The binder here, a nanobody, covers a helical face of hemerythrin and the loop at its N-terminus, a surface where acidic and basic side chains lie among aromatic ones.

Target sequence: MGKHAIPEPYKWNDSFQVFYDSIDKQHQGLFDGVFAVEKAPGDGGKLAALVKIVGDHFSAEEAMMTAKNYPAFSDHKAKHDEFLGTIKGLSAPVDGKTVDFAKDWLVNHIKEIDFGYKGKL

Starting nanobody: QVKLEESGGGSVQAGGSLRLSCAASGHTSKYTHMGWFRQVPGKEREGVARILTAINKTWYADSVRDRFTISQDNAKNTVYLQMNSLKLEDTAIYYCTLAYFSGSFRNQDWSVWGQGTQVTVSS

In silico complex, binder last:
């Protein structure tokens, strides 16, 4: 399956729904956090806020997976841990390639990986 | 379309060194990771080294840590694998590869593969 389109402007829309209200709301916040870094890549505060909301979201999503003994939990968590570790290593200013990486990661993670848990949590 | 061209393979005595190169051409801007995998005939392809090109962050398989070094030249869209202190078990076909968003060493996370270059280590 090919790369999913990056929305322009960079914002969550209904095509990203996983149909769990809390997760869908958290995903909206992630799009906003990445967009905030894009708009102000020299702002270390916006980068720190993004790292925090990503970590909090991954923890909440993983808790839902473990509560249901979701079979692909370990693979899913490995992808979370890698991305979180990567963005924790960033410093402002965040260059354009790194912003593009984060934008693309979130879009494809939701549609290629998160969609796997639809109806199962 | 993206193409990967590996070079630098060959034969070397155990304890020796080789340097592999991989040049990427075409629409490469979508890919955030480059890496090297290797395959011994009859075995699954295994990860060797990978790099997140935007921040120059690297990862290595335990079997090659401290002997192999991945590096890049962003101006040339090229990555290198410096292989030192080569062992007989390093004999394999080495593949260059690109990934959209995953840097794990799982084959399924990587999207574009080169043709491979043979590395043969002899006693």
């Amino acid at each position: 399956m090919g790369k999913h389109a990056i929305p322009e402007p960079y914002k969550w829309n209904d095509s990203f729904q996983v149909f769990y209200d809390s997760i869908d709301k958290q995903h909206q916040g992630l799009f906003d956090g990445v967009f905030a870094v894009e708009k102000a890549p020299g702002d270390g505060g916006k980068l720190a806020a993004l790292v925090k909301i990503v970590g909090d979201h991954f923890s909440a999503e993983e808790a839902m997976m473990t509560a249901k003994n979701y079979p692909a939990f370990s693979d899913h968590k490995a992808k979370h841990d890698e991305f979180l570790g990567t963005i924790k290593g960033l410093s402002a200013p965040v260059d354009g390639k790194t912003v593009d990486f984060a934008k693309d990661w979130l879009v494809n993670h939701i549609k290629e990986i998160d969609f796997g848990y639809k109806g199962k949590l | 379309q993206v193409k990967l061209e590996e070079s630098g393979g060959g034969s070397v005595q155990a304890g020796g060194s080789l340097r592999l190169s991989c040049a990427a051409s075409g629409h490469t801007s979508k890919y955030t990771h480059m890496g090297w995998f290797r395959q011994v005939p009859g075995k699954e392809r295994e990860g060797v080294a990978r790099i997140l090109t935007a921040i120059n962050k690297t990862w290595y398989a335990d079997s090659v840590r401290d002997r192999f070094t991945i590096s890049q030249d962003n101006a040339k869209n090229t990555v290198y694998l410096q292989m030192n202190s080569l062992k007989l078990e390093d004999t394999a076909i080495y593949y260059c590869t690109l990934a959209y968003f995953s840097g794990s060493f799982r084959n399924q996370d990587w999207s574009v593969w080169g043709q491979g270059t043979q590395v043969t280590v002899s006693s």

Structures and outcomes all come from computer prediction, not from an assay. Each step mutates the incumbent, the best design so far. Numbering is sequential along each chain, with no antibody scheme, and residues belong to the nanobody unless marked as the target's.

## Step 1

Q: The starting design has no reliable pose, so its contacts are unknown. What does H33W+R50Y, in CDR1 and CDR2, do?

A: The variant is expected to be a weaker binder. It has no reliable pose either, so contacts cannot say why.

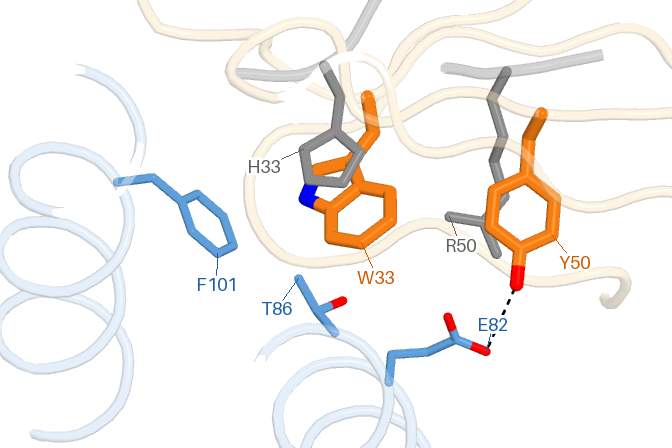
H33W+R50Y with target E82, T86 and F101; in close-ups, old side chains are gray, new ones orange and target residues blue. The close-ups each come from a single predicted structure, whose polar contacts are dashed; some don't hold up in repeat predictions, and the text doesn't count them.

## Step 2

Q: Still without contacts to go on, what about L52E+Y100D, in CDR2 and CDR3?

A: The pair is predicted to be harmful. Two acids replace largely nonpolar side chains, and the pose remains uncertain.

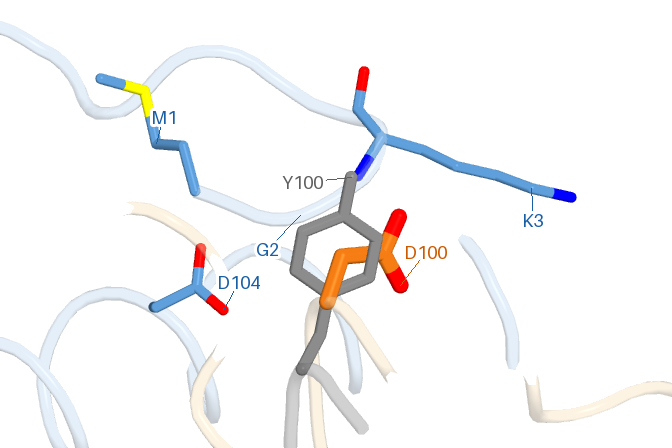
Y100D with target M1, G2, K3 and D104.

## Step 3

Q: How does the starting design respond to K30R+T32Y+F101P, in CDR1 and CDR3?

A: It is more likely to bind, by the model, and the variant becomes the incumbent. A clear pose emerges. R30 forms a salt bridge with target D104 and a hydrogen bond to the target's H4 backbone. Y32 lies against target F101 and hydrogen-bonds to target D104 and the D100 backbone, while P101 rests on target W105 and N108. Hydrogen-bond donors and rings plausibly suit this acidic, aromatic patch, though the credit cannot be divided.

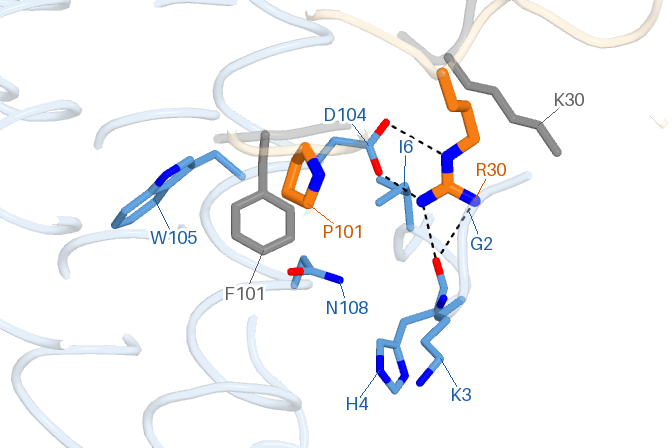
F101P and K30R with target H4, I6, D104, W105 and N108.

## Step 4

Q: K57 in CDR2 only grazes target G85 and T86. What follows from K57S?

A: The mutation is predicted to be highly damaging, and the pose becomes uncertain. Such light contacts do not explain this.

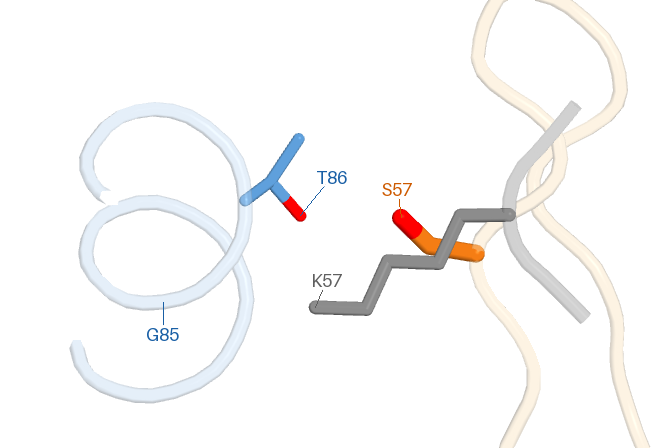
K57S with target G85 and T86.

## Step 5

Q: Y32 and Y100 both hydrogen-bond to target D104, and L52 leans on target F101. How does Y32K+L52Y+Y100A fare?

A: A much weaker binder is expected, with no dependable pose. Removing both tyrosines from around target D104 may be the cause, but so may the bulkier residue at 52.

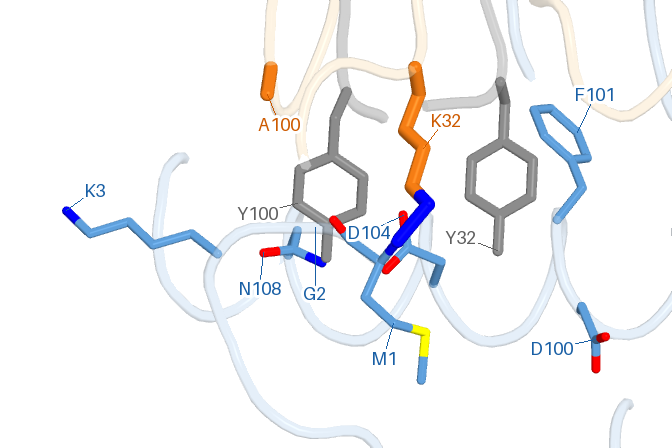
Y32K and Y100A with target D100, F101, D104 and N108.

## Step 6

Q: Y31 in CDR1 brushes target M1, and S102 in CDR3 hydrogen-bonds to target W105. What comes of Y31A+S102K?

A: By the model, this variant is far less likely to bind, and no clear pose survives. Either the missing ring or lysine's poor fit beside target W105 could be responsible.

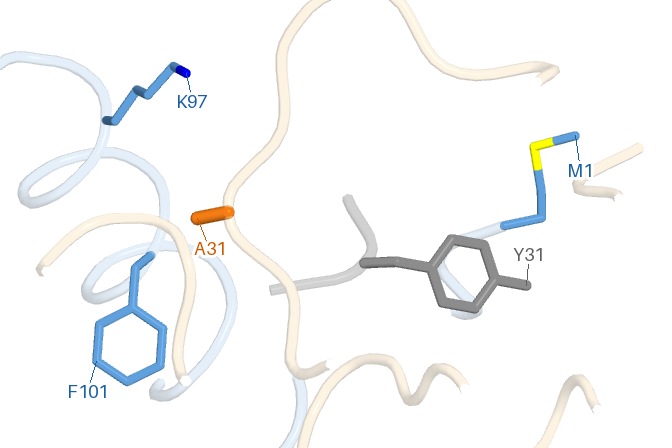
Y31A, laid onto the earlier design's pose, with target M1, K97 and F101.

## Step 7

Q: A54 in CDR2 sits against target K97. What is the effect of A54V?

A: It is predicted to be strongly advantageous and is carried forward. V54 keeps that contact and also reaches target F101, so its extra methyl groups probably fill a nonpolar gap beside the ring.

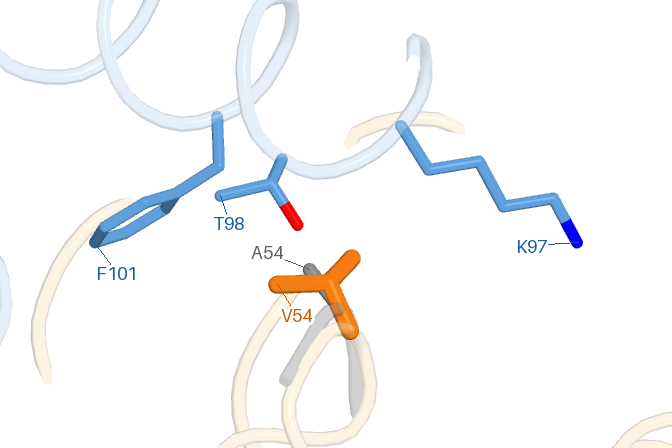
A54V with target K97, T98 and F101.

## Step 8

Q: S29 in CDR1 has no lasting contact, while D109 in CDR3 forms a salt bridge with target K79. What happens with S29I+D109S?

A: The prediction is that they are very harmful, and the pose is no longer clear. The lost charge pair is the likelier cause, though neither mutation is tested alone.

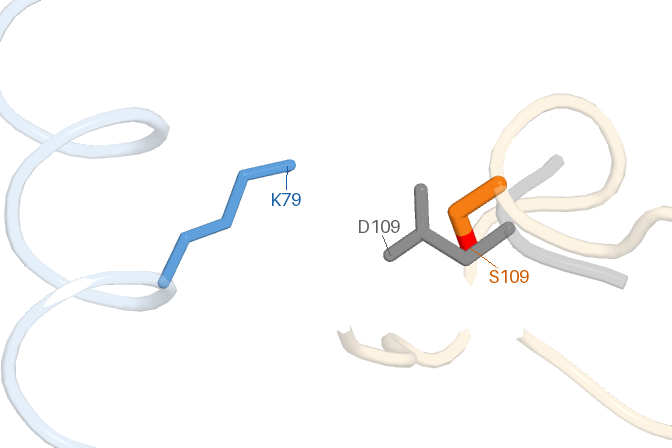
D109S with target K79.

## Step 9

Q: L52 touches target F101 and S102 hydrogen-bonds to target W105. R106 in CDR3 pairs with target D75 but lies near the like charge of target K79. What does L52F+S102I+R106G do?

A: The result is expected to be a far weaker binder, lacking a reliable pose. Isoleucine and glycine cannot make those polar side-chain contacts, which may outweigh any relief of repulsion.

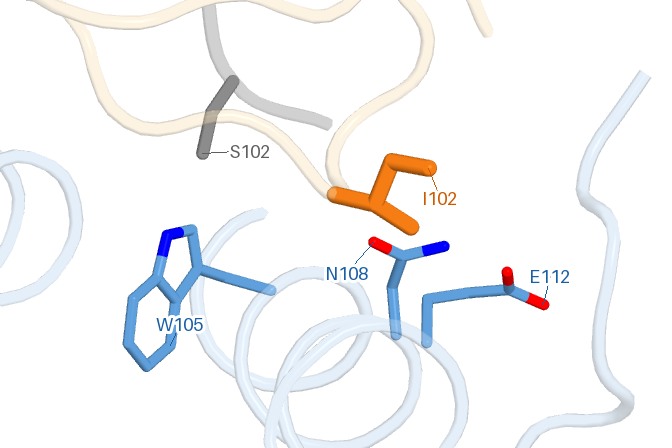
S102I, laid onto the earlier design's pose, with target W105, N108 and E112.

## Step 10

Q: In this incumbent, Y31 makes no consistent contact with the target. How does Y31T fare?

A: It is predicted to be severely damaging. T31 makes none either, so contacts offer no explanation; the tyrosine might help shape CDR1.

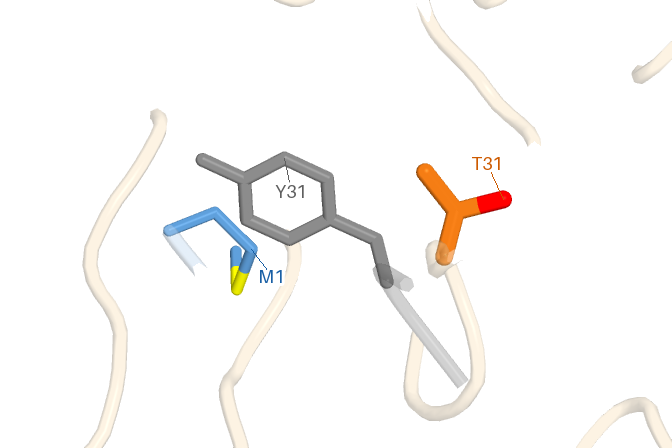
Y31T with target M1.

## Step 11

Q: L52 meets target F101, Y100 contacts target K3, D104 and N108, and G103 in CDR3 skims target E82. What about L52I+Y100I+G103N?

A: Binding is much less likely, by the model, and the pose is unresolved. Losing Y100's hydrogen bond to target D104, or glycine's flexibility, could contribute.

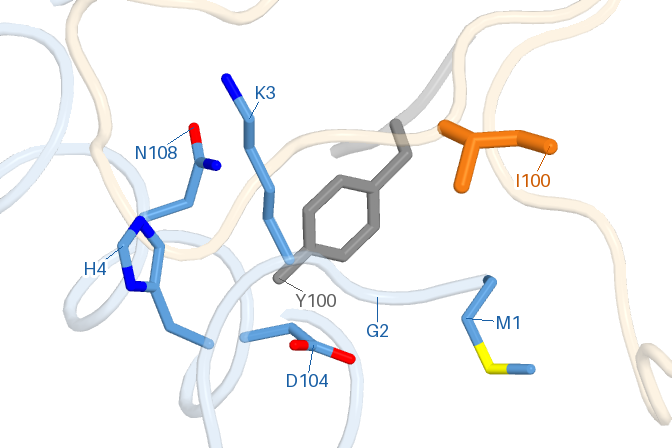
Y100I, laid onto the earlier design's pose, with target K3, D104 and N108.

## Step 12

Q: P101 lies on target D104, W105 and N108, while S111 in CDR3 has no regular partner. What results from P101Y+S111D?

A: The pair is predicted to be tolerated, with no real gain, so the incumbent stays. Y101 reaches target K79, H109 and I113, hydrogen-bonding to the histidine, and D111 grazes target K3. However, Y100 lets go of target D104 and S102 loses its bond to target W105, so gains and losses may cancel.

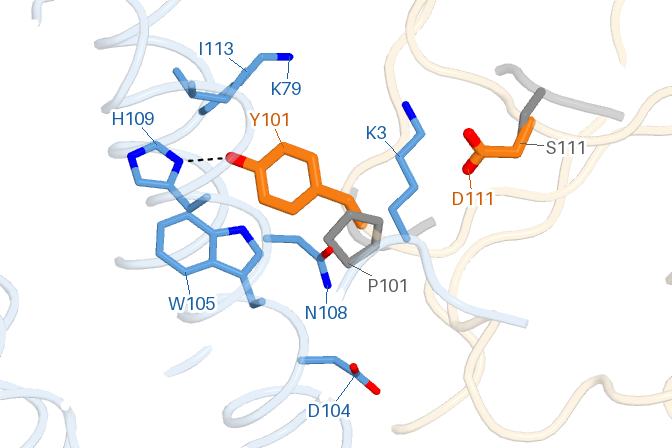
P101Y+S111D with target K3, K79, W105, H109 and I113.

## Step 13

Q: S102 hydrogen-bonds to target W105, and S111 remains without a partner. What does S102Q+S111V do?

A: This variant is expected to be a stronger binder and takes over as incumbent. Q102 nestles against target K79, W105 and H109, hydrogen-bonding to the latter two side chains and the tryptophan's backbone. P101 gains target F101, though Y100 leaves target D104. Glutamine's longer reach probably matters most, since V111 only brushes target M1, but the mutations are not separated.

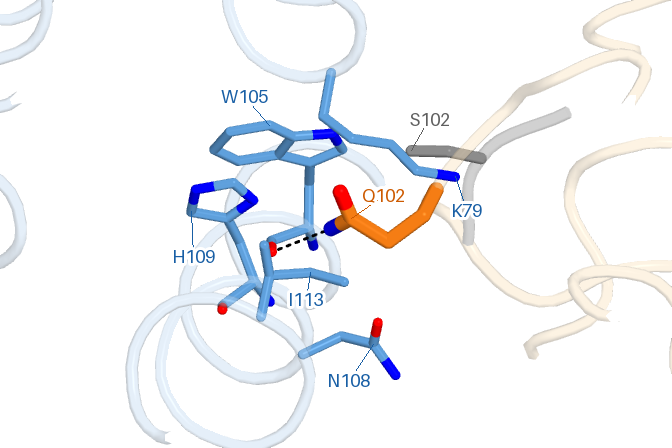
S102Q with target K79, W105 and H109.

## Step 14

Q: R30 touches target K3 and I6, bonds to the target's H4 backbone and pairs with target D104. What follows from R30Y?

A: It is predicted to be harmful. Y30 retains only target K3, which Y31 now loses. A neutral ring apparently cannot replace arginine's charge and hydrogen bonding.

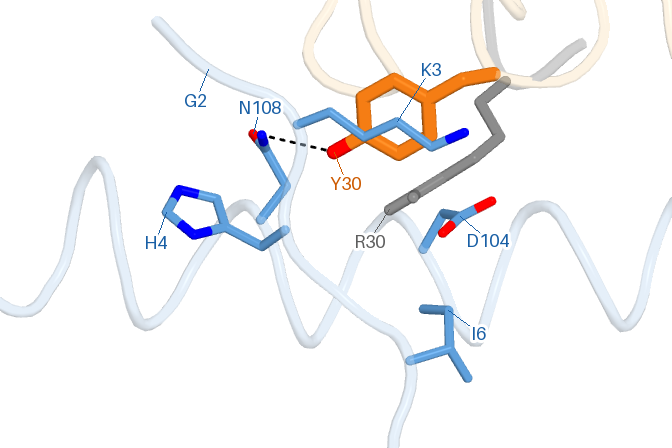
R30Y with target K3, H4, I6 and D104.

## Step 15

Q: Y31 rests on target K3, P101 on the helix around target W105, and Q102 bonds to target W105 and H109. How does Y31F+P101Y+Q102S fare?

A: The model makes it less likely to bind. F31 has no lasting contact, Y101 gains target G2 but loses target F101 and D104, and S102 merely grazes target K79. Since P101Y is tolerated in step 12, albeit alongside another mutation, suspicion falls on the lost glutamine bonds or on Y31F.

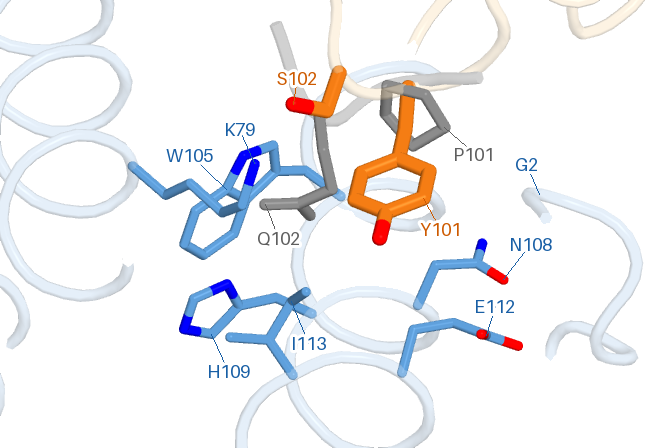
P101Y and Q102S with target G2, K79, W105, N108 and H109.

## Step 16

Q: The backbone of G103 now hydrogen-bonds to target K79. What is the effect of G103Y?

A: A much weaker binder is expected. Y103 makes only glancing contact with target K79 and E82, the backbone bond disappears, and Q102 loses a bond to target W105. The loop probably needs glycine's small size or flexibility here.

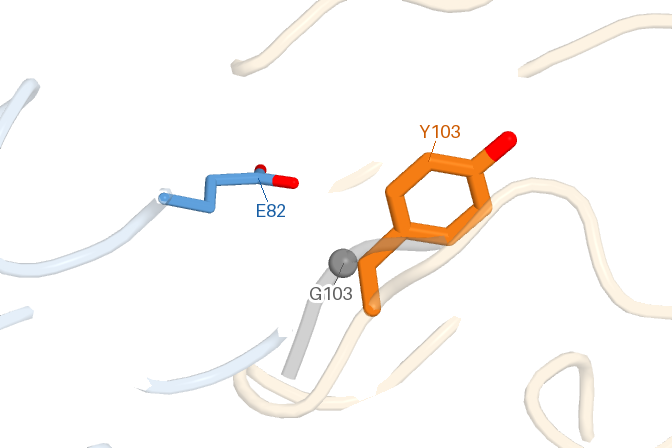
G103Y with target E82.

## Step 17

Q: Y31 lies against target K3, and S104 in CDR3 lightly touches target K79 and E82. What comes of Y31F+S104F?

A: Together they are predicted to be very damaging. F31 moves to target D100, F101 and D104, and F104 meets target A78 and E82. Meanwhile P101 loses target N108, Q102 loses a bond to target W105, and R106 nears the like-charged target K79. The new packing seems to disturb CDR3.

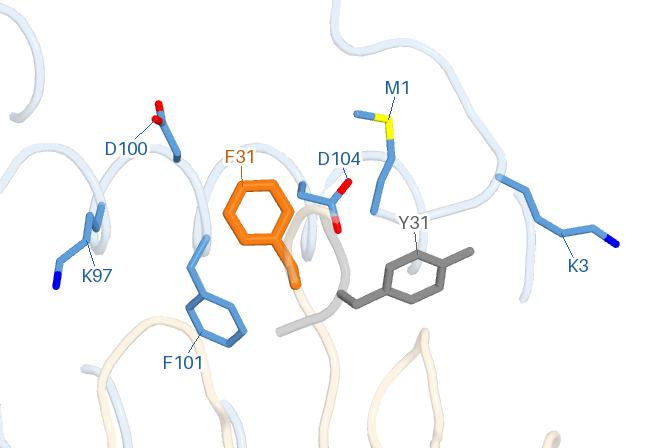
Y31F with target K3, D100, F101 and D104.

## Step 18

Q: L52 touches target F101, I55 in CDR2 skims target T86, L90 and T98, and Y100 covers target M1, G2 and K3. What does L52I+I55P+Y100F do?

A: The variant is far less likely to bind, by the model. I52 keeps target F101, P55 settles on target T86, L90 and F101, and F100 loses target M1. R30 and Y31 leave target K3, and Y32 loses its bond to the target's D100 backbone, suggesting that CDR1 shifts unfavorably.

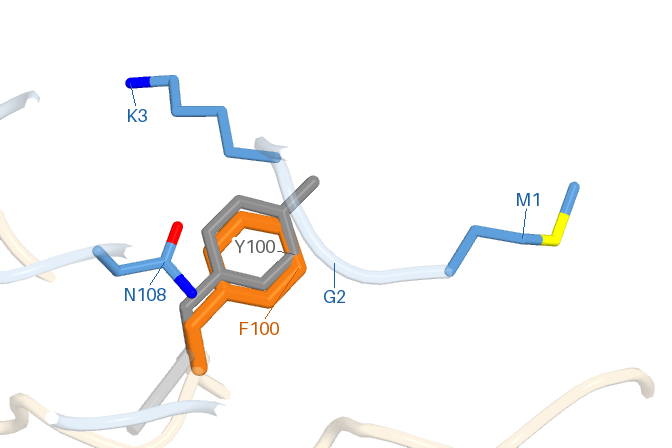
Y100F with target M1, G2, K3 and N108.

## The best design

The best design comes from step 13 and carries K30R+T32Y+A54V+F101P+S102Q+S111V. It has a confidently modelled interface and is expected to be a much stronger binder than the start.

Final nanobody: QVKLEESGGGSVQAGGSLRLSCAASGHTSRYYHMGWFRQVPGKEREGVARILTVINKTWYADSVRDRFTISQDNAKNTVYLQMNSLKLEDTAIYYCTLAYPQGSFRNQDWVVWGQGTQVTVSS

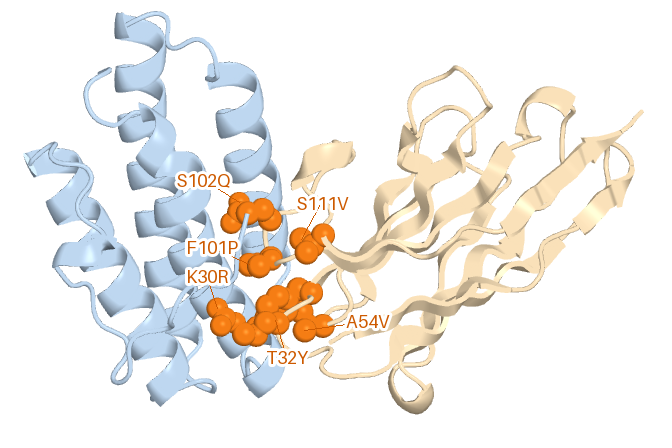
The whole final complex, with the target pale blue, the binder pale orange and side chains that differ from the start as orange spheres.

## What this target wants

The predictions favor arginine at 30 and tyrosine at 32 to engage target D104, with modest nonpolar side chains, L52 and V54, against target F101. In CDR3 they favor proline at 101 on target W105, glutamine at 102 bonding to target W105 and H109, and glycine at 103 beside target K79. Y31 and Y100 cover the target's N-terminus. Salt bridges join R50, R106 and D109 to target E82, D75 and K79, respectively, though none is tested alone.

The predictions argue against aromatic replacements at 30 or 103, and against stripping those charges. They also favor leaving Y31 and K57 alone, since a residue with little contact can still matter. Added packing is not predicted to pay when existing hydrogen bonds are lost in exchange for it.